# Editing a minibinder against a bacterial deazaflavin-dependent oxidoreductase

The target is a bacterial deazaflavin-dependent oxidoreductase of the nitroreductase family.

Target sequence: MFKTHAAVYEGSDGRIGAWFGLPTLLLTVVGRKSGKRYSTPLAYFEDGGSYVVVGSDGAARRDPQWWKNLTANPNGSIRVGRKQLDVRARLATGDERARLWELGKGVNPMWSKYQKRTKRELPVVVLTPKS

Starting binder: SSAEEAAAIVERFFAENPDVSPEARAAFAELRAQGDEVTKDSYRSLFSLMFGTLNPAQIEFLDELEDIPDDD

Co-folded model of the target and the binder:
């Protein structure tokens, strides 16, 4: 039985999530050069009230721009289902990363395939709603 | 722009792969409708979400998307 933090997909936001059978969110960040807002669809899973995303970007050789932007300004927002949440981003490291990576393999098996195709360690990014 | 170049690559993938689901095509159209808030990174992420496997053609398109210069 699927017991971890998979989001239940609903028809109102199914335009992005339903087409791949993965829980997805729309991450909005502040561009580090322009200050403009940029939005990127990402697969995710939940852990302890936070939303976890992976900077795989199809096994690109470089980290995705959204992560570079969050490194410069860790404040962003996500749209997940019908919710819009302000979040603060951080990189998972050490034992936390190892645990989240193992959980993520059960959610999006493509993350393991992308990791095999690149030498960079894919960033595992934790998006925590601001309270 | 880099976003327009990325969108064109995804459109070519759709043209070469007519079996791509209506849902994936609708997601692309919806992302594109967001206008200035969409970057090449947005399109590359969307394209990568479409795969449950990797074959050589998909890898070639991922490489093309990566070769577009980064913006913001």
């Amino acid at each position: 039985m699927f017991k971890t933090h998979a989001a239940v997909y609903e028809g109102s936001d199914g335009r992005i999530g339903a087409w791949f059978g993965l829980p997805t969110l729309l991450l909005t960040v502040v561009g580090r050069k322009s200050g403009k807002r940029y939005s990127t669809p990402l697969a995710y899973f939940e852990d302890g009230g936070s939303y976890v995303v992976v900077g795989s970007d199809g096994a690109a050789r470089r980290d995705p721009q959204w992560w570079k932007n969050l490194t410069a300004n860790p404040n962003g927002s996500i749209r997940v289902g019908r919710k819009q949440l302000d979040v603060r981003a951080r990189l998972a490291t050490g034992d936390e990363r190892a645990r989240l990576w193992e959980l993520g393999k059960g959610v999006n098996p493509m993350w393991s395939k992308y990791q095999k195709r690149t030498k960079r360690e894919l960033p595992v990014v934790v998006l925590t709603p601001k309270s | 722009s880099s976003a327009e170049e990325a969108a064109a690559i995804v459109e070519r993938f759709f043209a070469e792969n007519p079996d791509v689901s209506p849902e994936a095509r609708a997601a692309f159209a919806e992302l594109r409708a967001q206008g200035d808030e969409v970057t090449k990174d947005s399109y590359r992420s969307l394209f990568s979400l479409m795969f449950g496997t990797l074959n050589p053609a998909q890898i070639e398109f991922l490489d093309e998307l990566e070769d577009i210069p980064d913006d913001d």

All structures and binding outcomes here are computed predictions, and none comes from an experiment.

## Trial 1: Arg44→Lys, Leu46→Ile

With Arg44→Lys and Leu46→Ile in the binder's third helix, predicted affinity decreases. Lysine keeps the salt bridge to target Asp57 but loses arginine's contact with target Ala60, while isoleucine trades target Trp19 for Phe20. Either change in packing could be responsible.

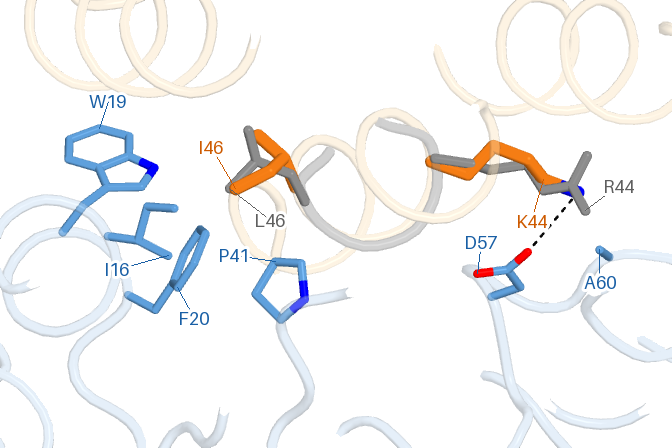
Arg44→Lys and Leu46→Ile, with old side chains gray, new ones orange, and target residues including Trp19, Phe20 and Asp57 blue. The close-ups each come from a single predicted structure, whose polar contacts are dashed; a bond that most other predictions lack is treated as absent in the text.

## Trial 2: Leu31→Ile, Phe51→Leu

Leu31→Ile in helix 2 and Phe51→Leu in helix 3 decrease predicted affinity sharply. The new side chains gain packing against target Ile16 and Tyr114, respectively. However, binder Leu46 and Leu49 both leave target Trp19, and Leu49 also leaves target Pro41, hydrophobic losses that may outweigh those gains.

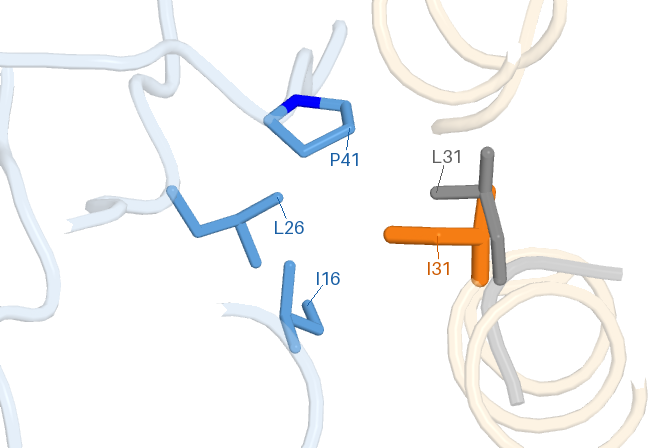
Leu31→Ile beside target Ile16, Leu26 and Pro41.

## Trial 3: Glu37→Gln, Met50→Lys, Leu62→Gly, Asp67→Leu

When Glu37→Gln, Met50→Lys, Leu62→Gly and Asp67→Leu are combined, predicted affinity decreases greatly, and the binder cannot be placed reliably. Lysine puts a charge where methionine lay against target Phe20, and glycine removes helix 4's side chain against target Gly58. Both are plausible culprits, but neither is isolated.

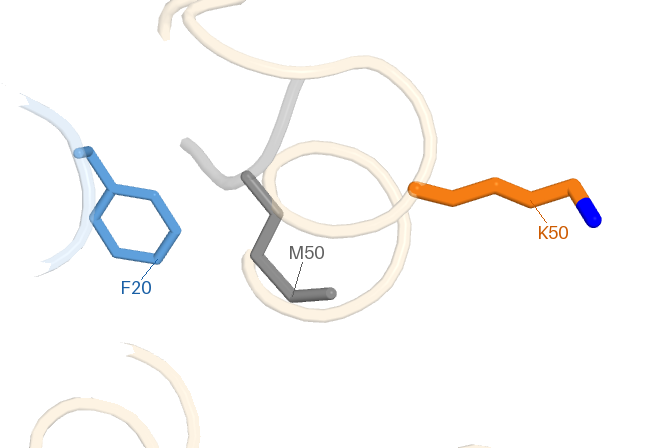
Met50→Lys near target Phe20, overlaid on the earlier pose.

## Trial 4: Glu30→Asp

Glu30→Asp in helix 2 leaves predicted affinity essentially unchanged. Glutamate rests against target Arg15, whereas the shorter aspartate finds no steady partner, suggesting that this contact contributes little.

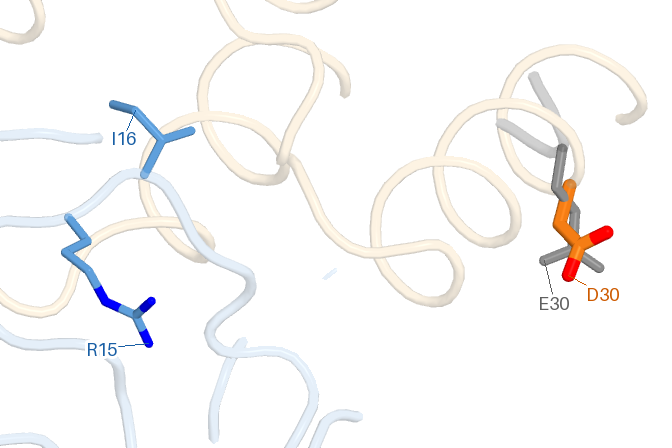
Glu30→Asp with target Arg15 and Ile16.

## Trial 5: Glu30→Gln

Predicted affinity increases with Glu30→Gln, making this the best design so far. The neutral amide leaves target Arg15 and grazes target Tyr9 as the binder shifts. So light a contact does not explain the gain, which may reflect the altered pose.

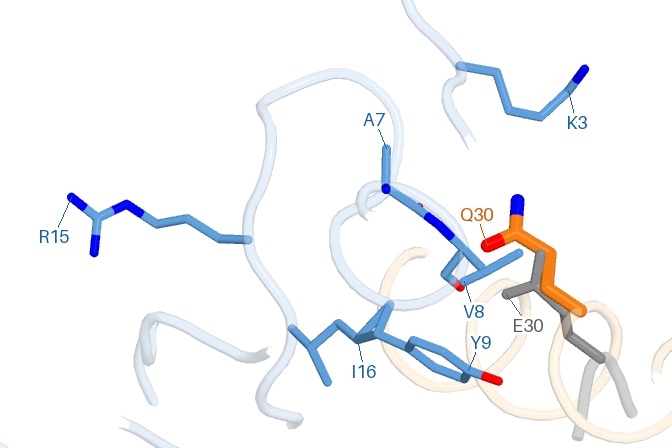
Glu30→Gln among target residues including Tyr9, Arg15 and Ile16.

## Trial 6: Phe13→Tyr

Phe13→Tyr adds a hydroxyl in helix 1, and predicted affinity decreases. Neither ring contacts the target steadily, so the effect is probably indirect. The binder shifts, gaining packing around target Phe20 while its Leu46 loses target Pro41.

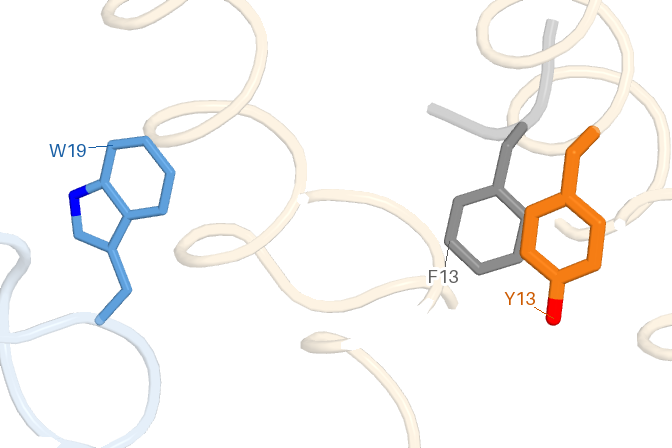
Phe13→Tyr with target Trp19.

## Trial 7: Gln34→Leu

After Gln34→Leu in helix 2, predicted affinity stays about level, and the edit is not kept. Leucine settles against target Leu26, which glutamine only brushed. That hydrophobic match may be offset as the pose shifts and binder Glu37 and Leu46 lose target Arg37 and Pro41, respectively.

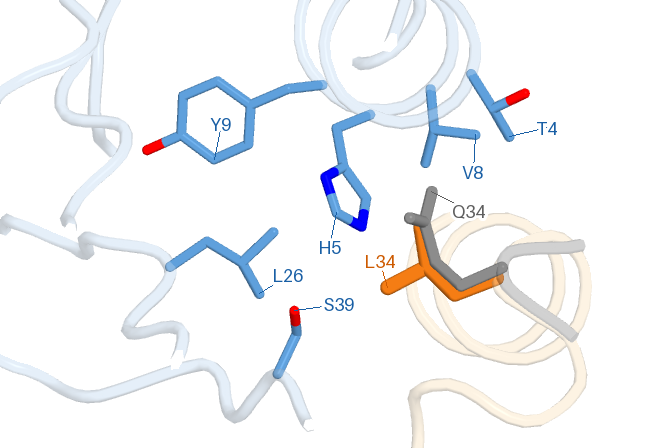
Gln34→Leu with target residues including Tyr9 and Leu26.

## Trial 8: Val38→Ala, Met50→Ala, Ile59→Gln, Leu62→Phe

Together, Val38→Ala, Met50→Ala, Ile59→Gln and Leu62→Phe increase predicted affinity, and all four enter the best design so far. In a shifted pose, binder Ala50 and Ala27 meet target Phe20, perhaps because small side chains let the ring approach. Binder Phe62 retains the contact with target Gly58, Gln59 loosens against target Arg117, and loop residue Ala38 skims target Tyr38 and Ser39. No single edit can take the credit.

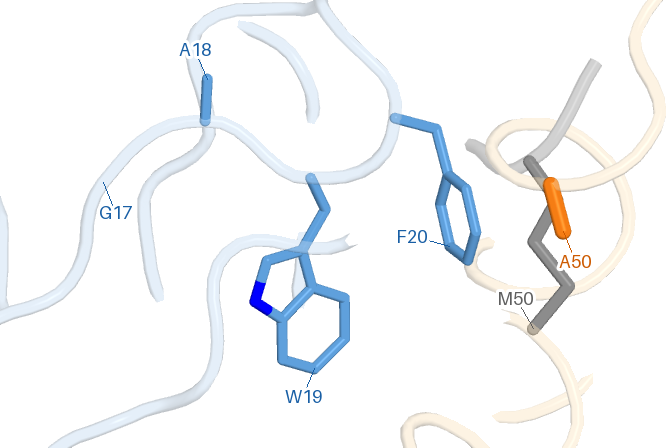
Met50→Ala beside target Gly17, Ala18, Trp19 and Phe20.

## Trial 9: Glu37→Leu, Thr53→Pro

The loop edits Glu37→Leu and Thr53→Pro make little difference to predicted affinity. Leucine preserves the backbone hydrogen bond to target Ser39, which needs no particular side chain, and leans on target Arg37. Proline exchanges a hydrogen bond to target Lys113 for packing against target Met110.

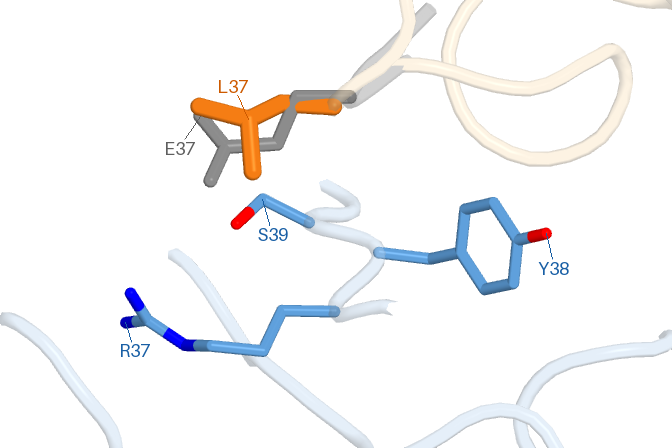
Glu37→Leu along target Arg37, Tyr38 and Ser39.

## Trial 10: Arg44→His

Arg44→His in helix 3 decreases predicted affinity. Arginine makes a salt bridge with target Asp57 and a hydrogen bond to its backbone. Histidine, shorter and mostly uncharged, lies against target Ala60 instead, and the lost charge pairing is a likely cause.

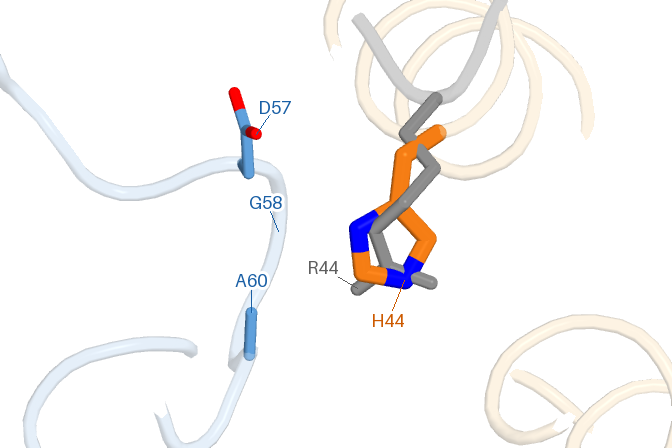
Arg44→His near target Asp57, Gly58 and Ala60.

## Trial 11: Leu46→Phe

Predicted affinity decreases when Leu46→Phe is made in helix 3. The ring keeps target Trp19 and adds Phe20, but nearby binder Leu49 loses target Leu22. Extra bulk may disturb the helix's fit despite the aromatic partners.

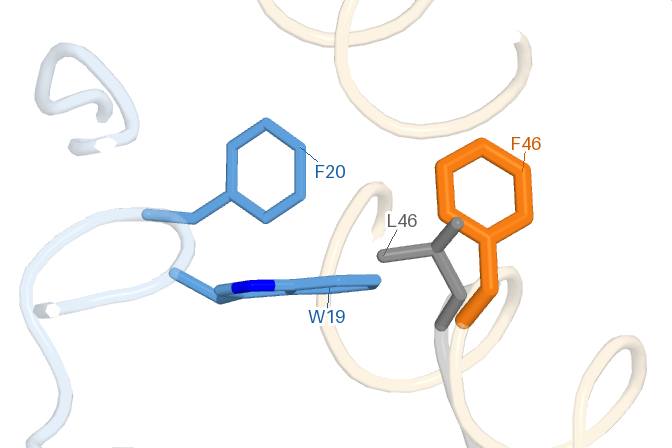
Leu46→Phe with target Trp19 and Phe20.

## Trial 12: Glu37→Gly, Ala38→Val, Ser48→Ala, Glu66→Asp

Combining Glu37→Gly, Ala38→Val, Ser48→Ala and Glu66→Asp decreases predicted affinity. The first three positions keep their contacts, and Asp66 in the binder's helix 4 even adds a salt bridge to target Arg61. The contacts offer no clear explanation, though glycine may loosen the loop paired with target Ser39.

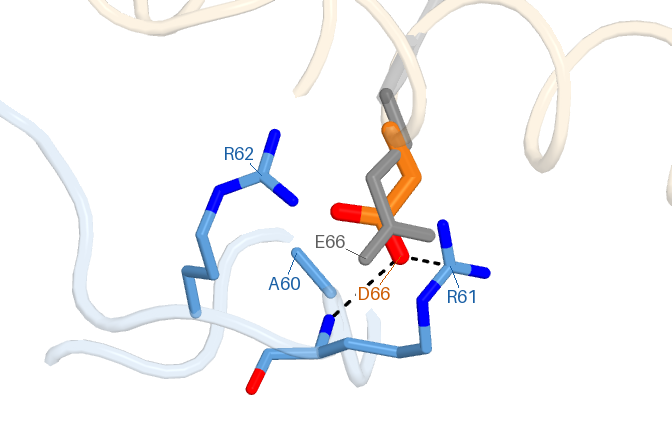
Glu66→Asp beside target Ala60, Arg61 and Arg62.

## Trial 13: Gln30→Ala, Thr39→Ser, Gln59→Ile, Glu66→Asp

Gln30→Ala, Thr39→Ser, Gln59→Ile and Glu66→Asp bring a large decrease in predicted affinity. Alanine contacts target Thr4 where glutamine lay against target Tyr9, serine keeps target Tyr38, and aspartate again pairs with target Arg61. Binder Leu46 and Leu49 lose target Trp19 and Leu22, respectively, which may matter more than the added salt bridge.

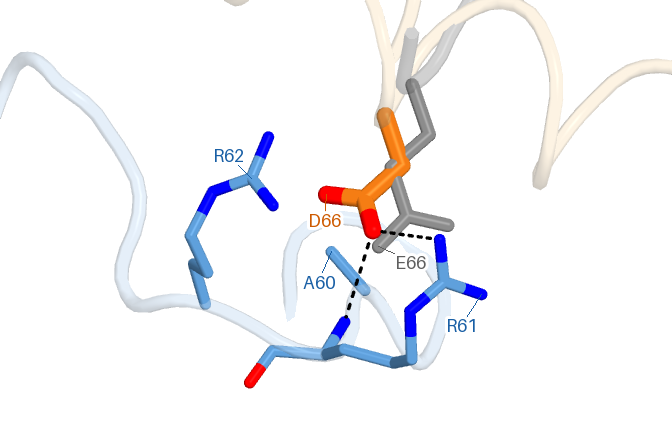
Glu66→Asp with target Ala60, Arg61 and Arg62.

## Trial 14: Gln30→Glu, Glu37→Gly, Asp41→Glu, Arg44→Lys

With Gln30→Glu, Glu37→Gly, Asp41→Glu and Arg44→Lys, predicted affinity decreases steeply. Binder Glu41 preserves aspartate's contacts, while Lys44 keeps the salt bridge to target Asp57 without arginine's packing or its hydrogen bond to the backbone. The pose shifts, shedding packing against target Trp19, Leu22 and Gly58. Charge alone may not suffice at binder position 44, though lysine is never tested separately.

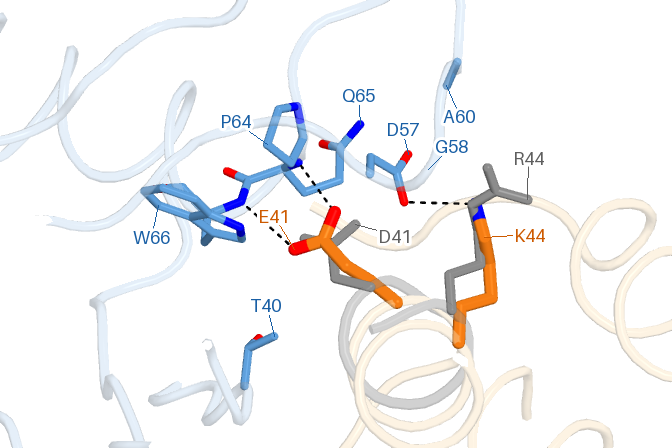
Asp41→Glu and Arg44→Lys with target residues including Asp57, Gln65 and Trp66.

## Trial 15: Gln34→His, Glu37→Asn, Thr39→Phe, Asp70→Leu

Gln34→His, Glu37→Asn, Thr39→Phe and Asp70→Leu decrease predicted affinity markedly, and no trustworthy pose emerges. Leucine cannot keep aspartate's salt bridge to target Lys68, and phenylalanine may crowd target Tyr38 where threonine fitted. Both explanations remain conjecture.

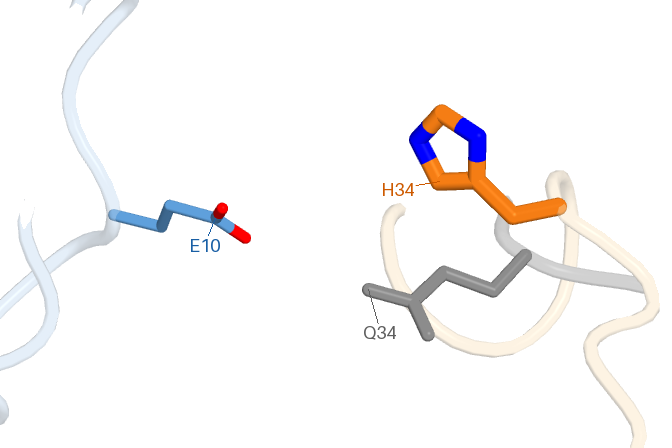
Gln34→His near target Glu10, overlaid on the earlier pose.

## Trial 16: Gln30→Glu

The reversion Gln30→Glu leaves predicted affinity about the same, so glutamine stays. Glutamate gives up target Tyr9 and only brushes target Gly11, Ser12 and Ile16. Glutamine's earlier advantage apparently depends on the surrounding design.

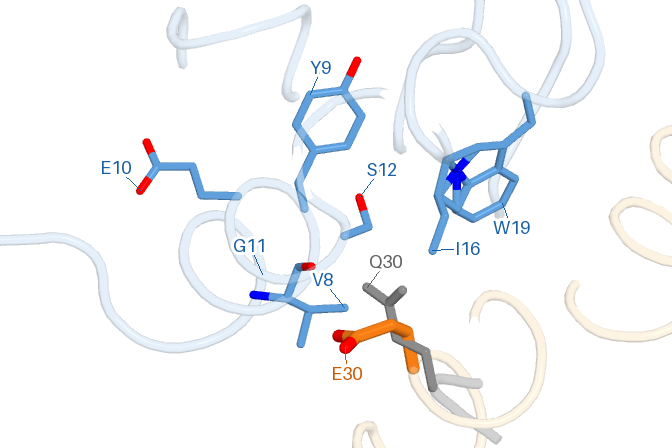
Gln30→Glu among target residues including Tyr9, Ser12 and Ile16.

## Trial 17: Gln34→Leu, Asp72→Leu

Pairing Gln34→Leu with the C-terminal Asp72→Leu increases predicted affinity, and both are kept. Binder Leu34 again meets target Leu26. Binder Leu72 gives up aspartate's side-chain hydrogen bonds but pairs its backbone with those of target Arg32, Lys33 and Ser34. Gln34→Leu alone made little difference in an earlier design, hinting that the terminus matters, but the changed background leaves the credit uncertain.

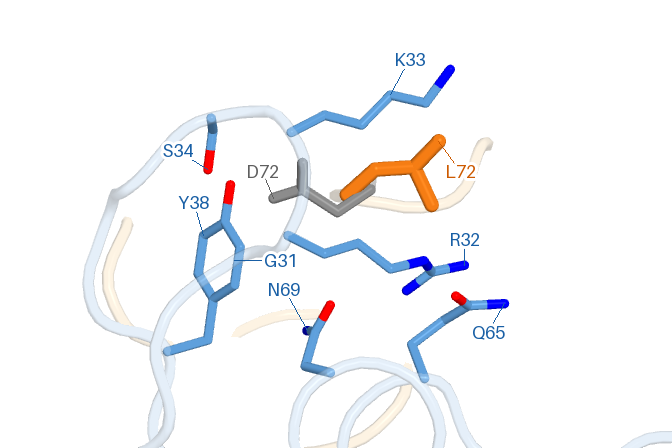
Asp72→Leu with target residues including Arg32, Lys33 and Ser34.

## The final design and what the target wants

Trial 17 gives the overall best design, with predicted affinity far above that of the start. It carries Glu30→Gln, Gln34→Leu, Val38→Ala, Met50→Ala, Ile59→Gln, Leu62→Phe and Asp72→Leu.

Final binder: SSAEEAAAIVERFFAENPDVSPEARAAFAQLRALGDEATKDSYRSLFSLAFGTLNPAQQEFFDELEDIPDDL

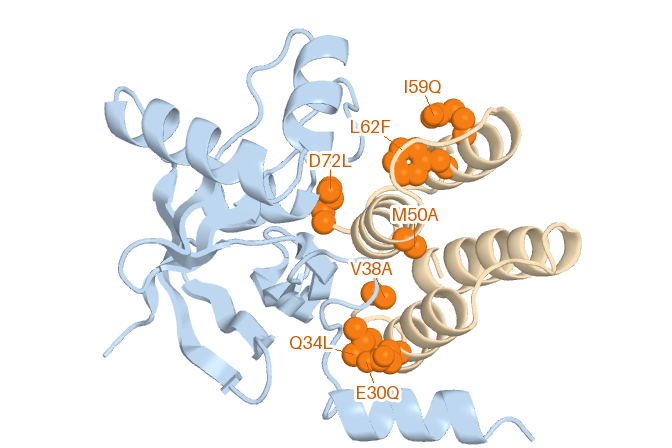
The final complex, with the target pale blue, the binder pale orange and the changed side chains as orange spheres.

The predictions favor an interface centered on the binder's third helix. Arg44 pairs with target Asp57, Asp41 bonds to the backbone of target Gln65 and Trp66, and Ser42 and Ser45 bond to the target strand. Binder Leu31, Leu46 and Leu49 cover target Pro41. Several of these were never varied, so their importance is inferred from contacts.

Around that core, the favored binder offers small alanines at 24, 27 and 50 to target Phe20, glutamine at 30 to target Tyr9, leucine at 34 to target Leu26, and phenylalanine at 62 to target Gly58. Its positions 37 and 72 supply backbone hydrogen bonds.

The predictions disfavor histidine at binder position 44, phenylalanine at 46 and tyrosine at 13. Lysine at 44 or 50, glycine at 37 or 62, and phenylalanine at 39 are suspect only from combined edits. An added contact is no guarantee of higher predicted affinity, particularly when neighboring hydrophobic packing is lost.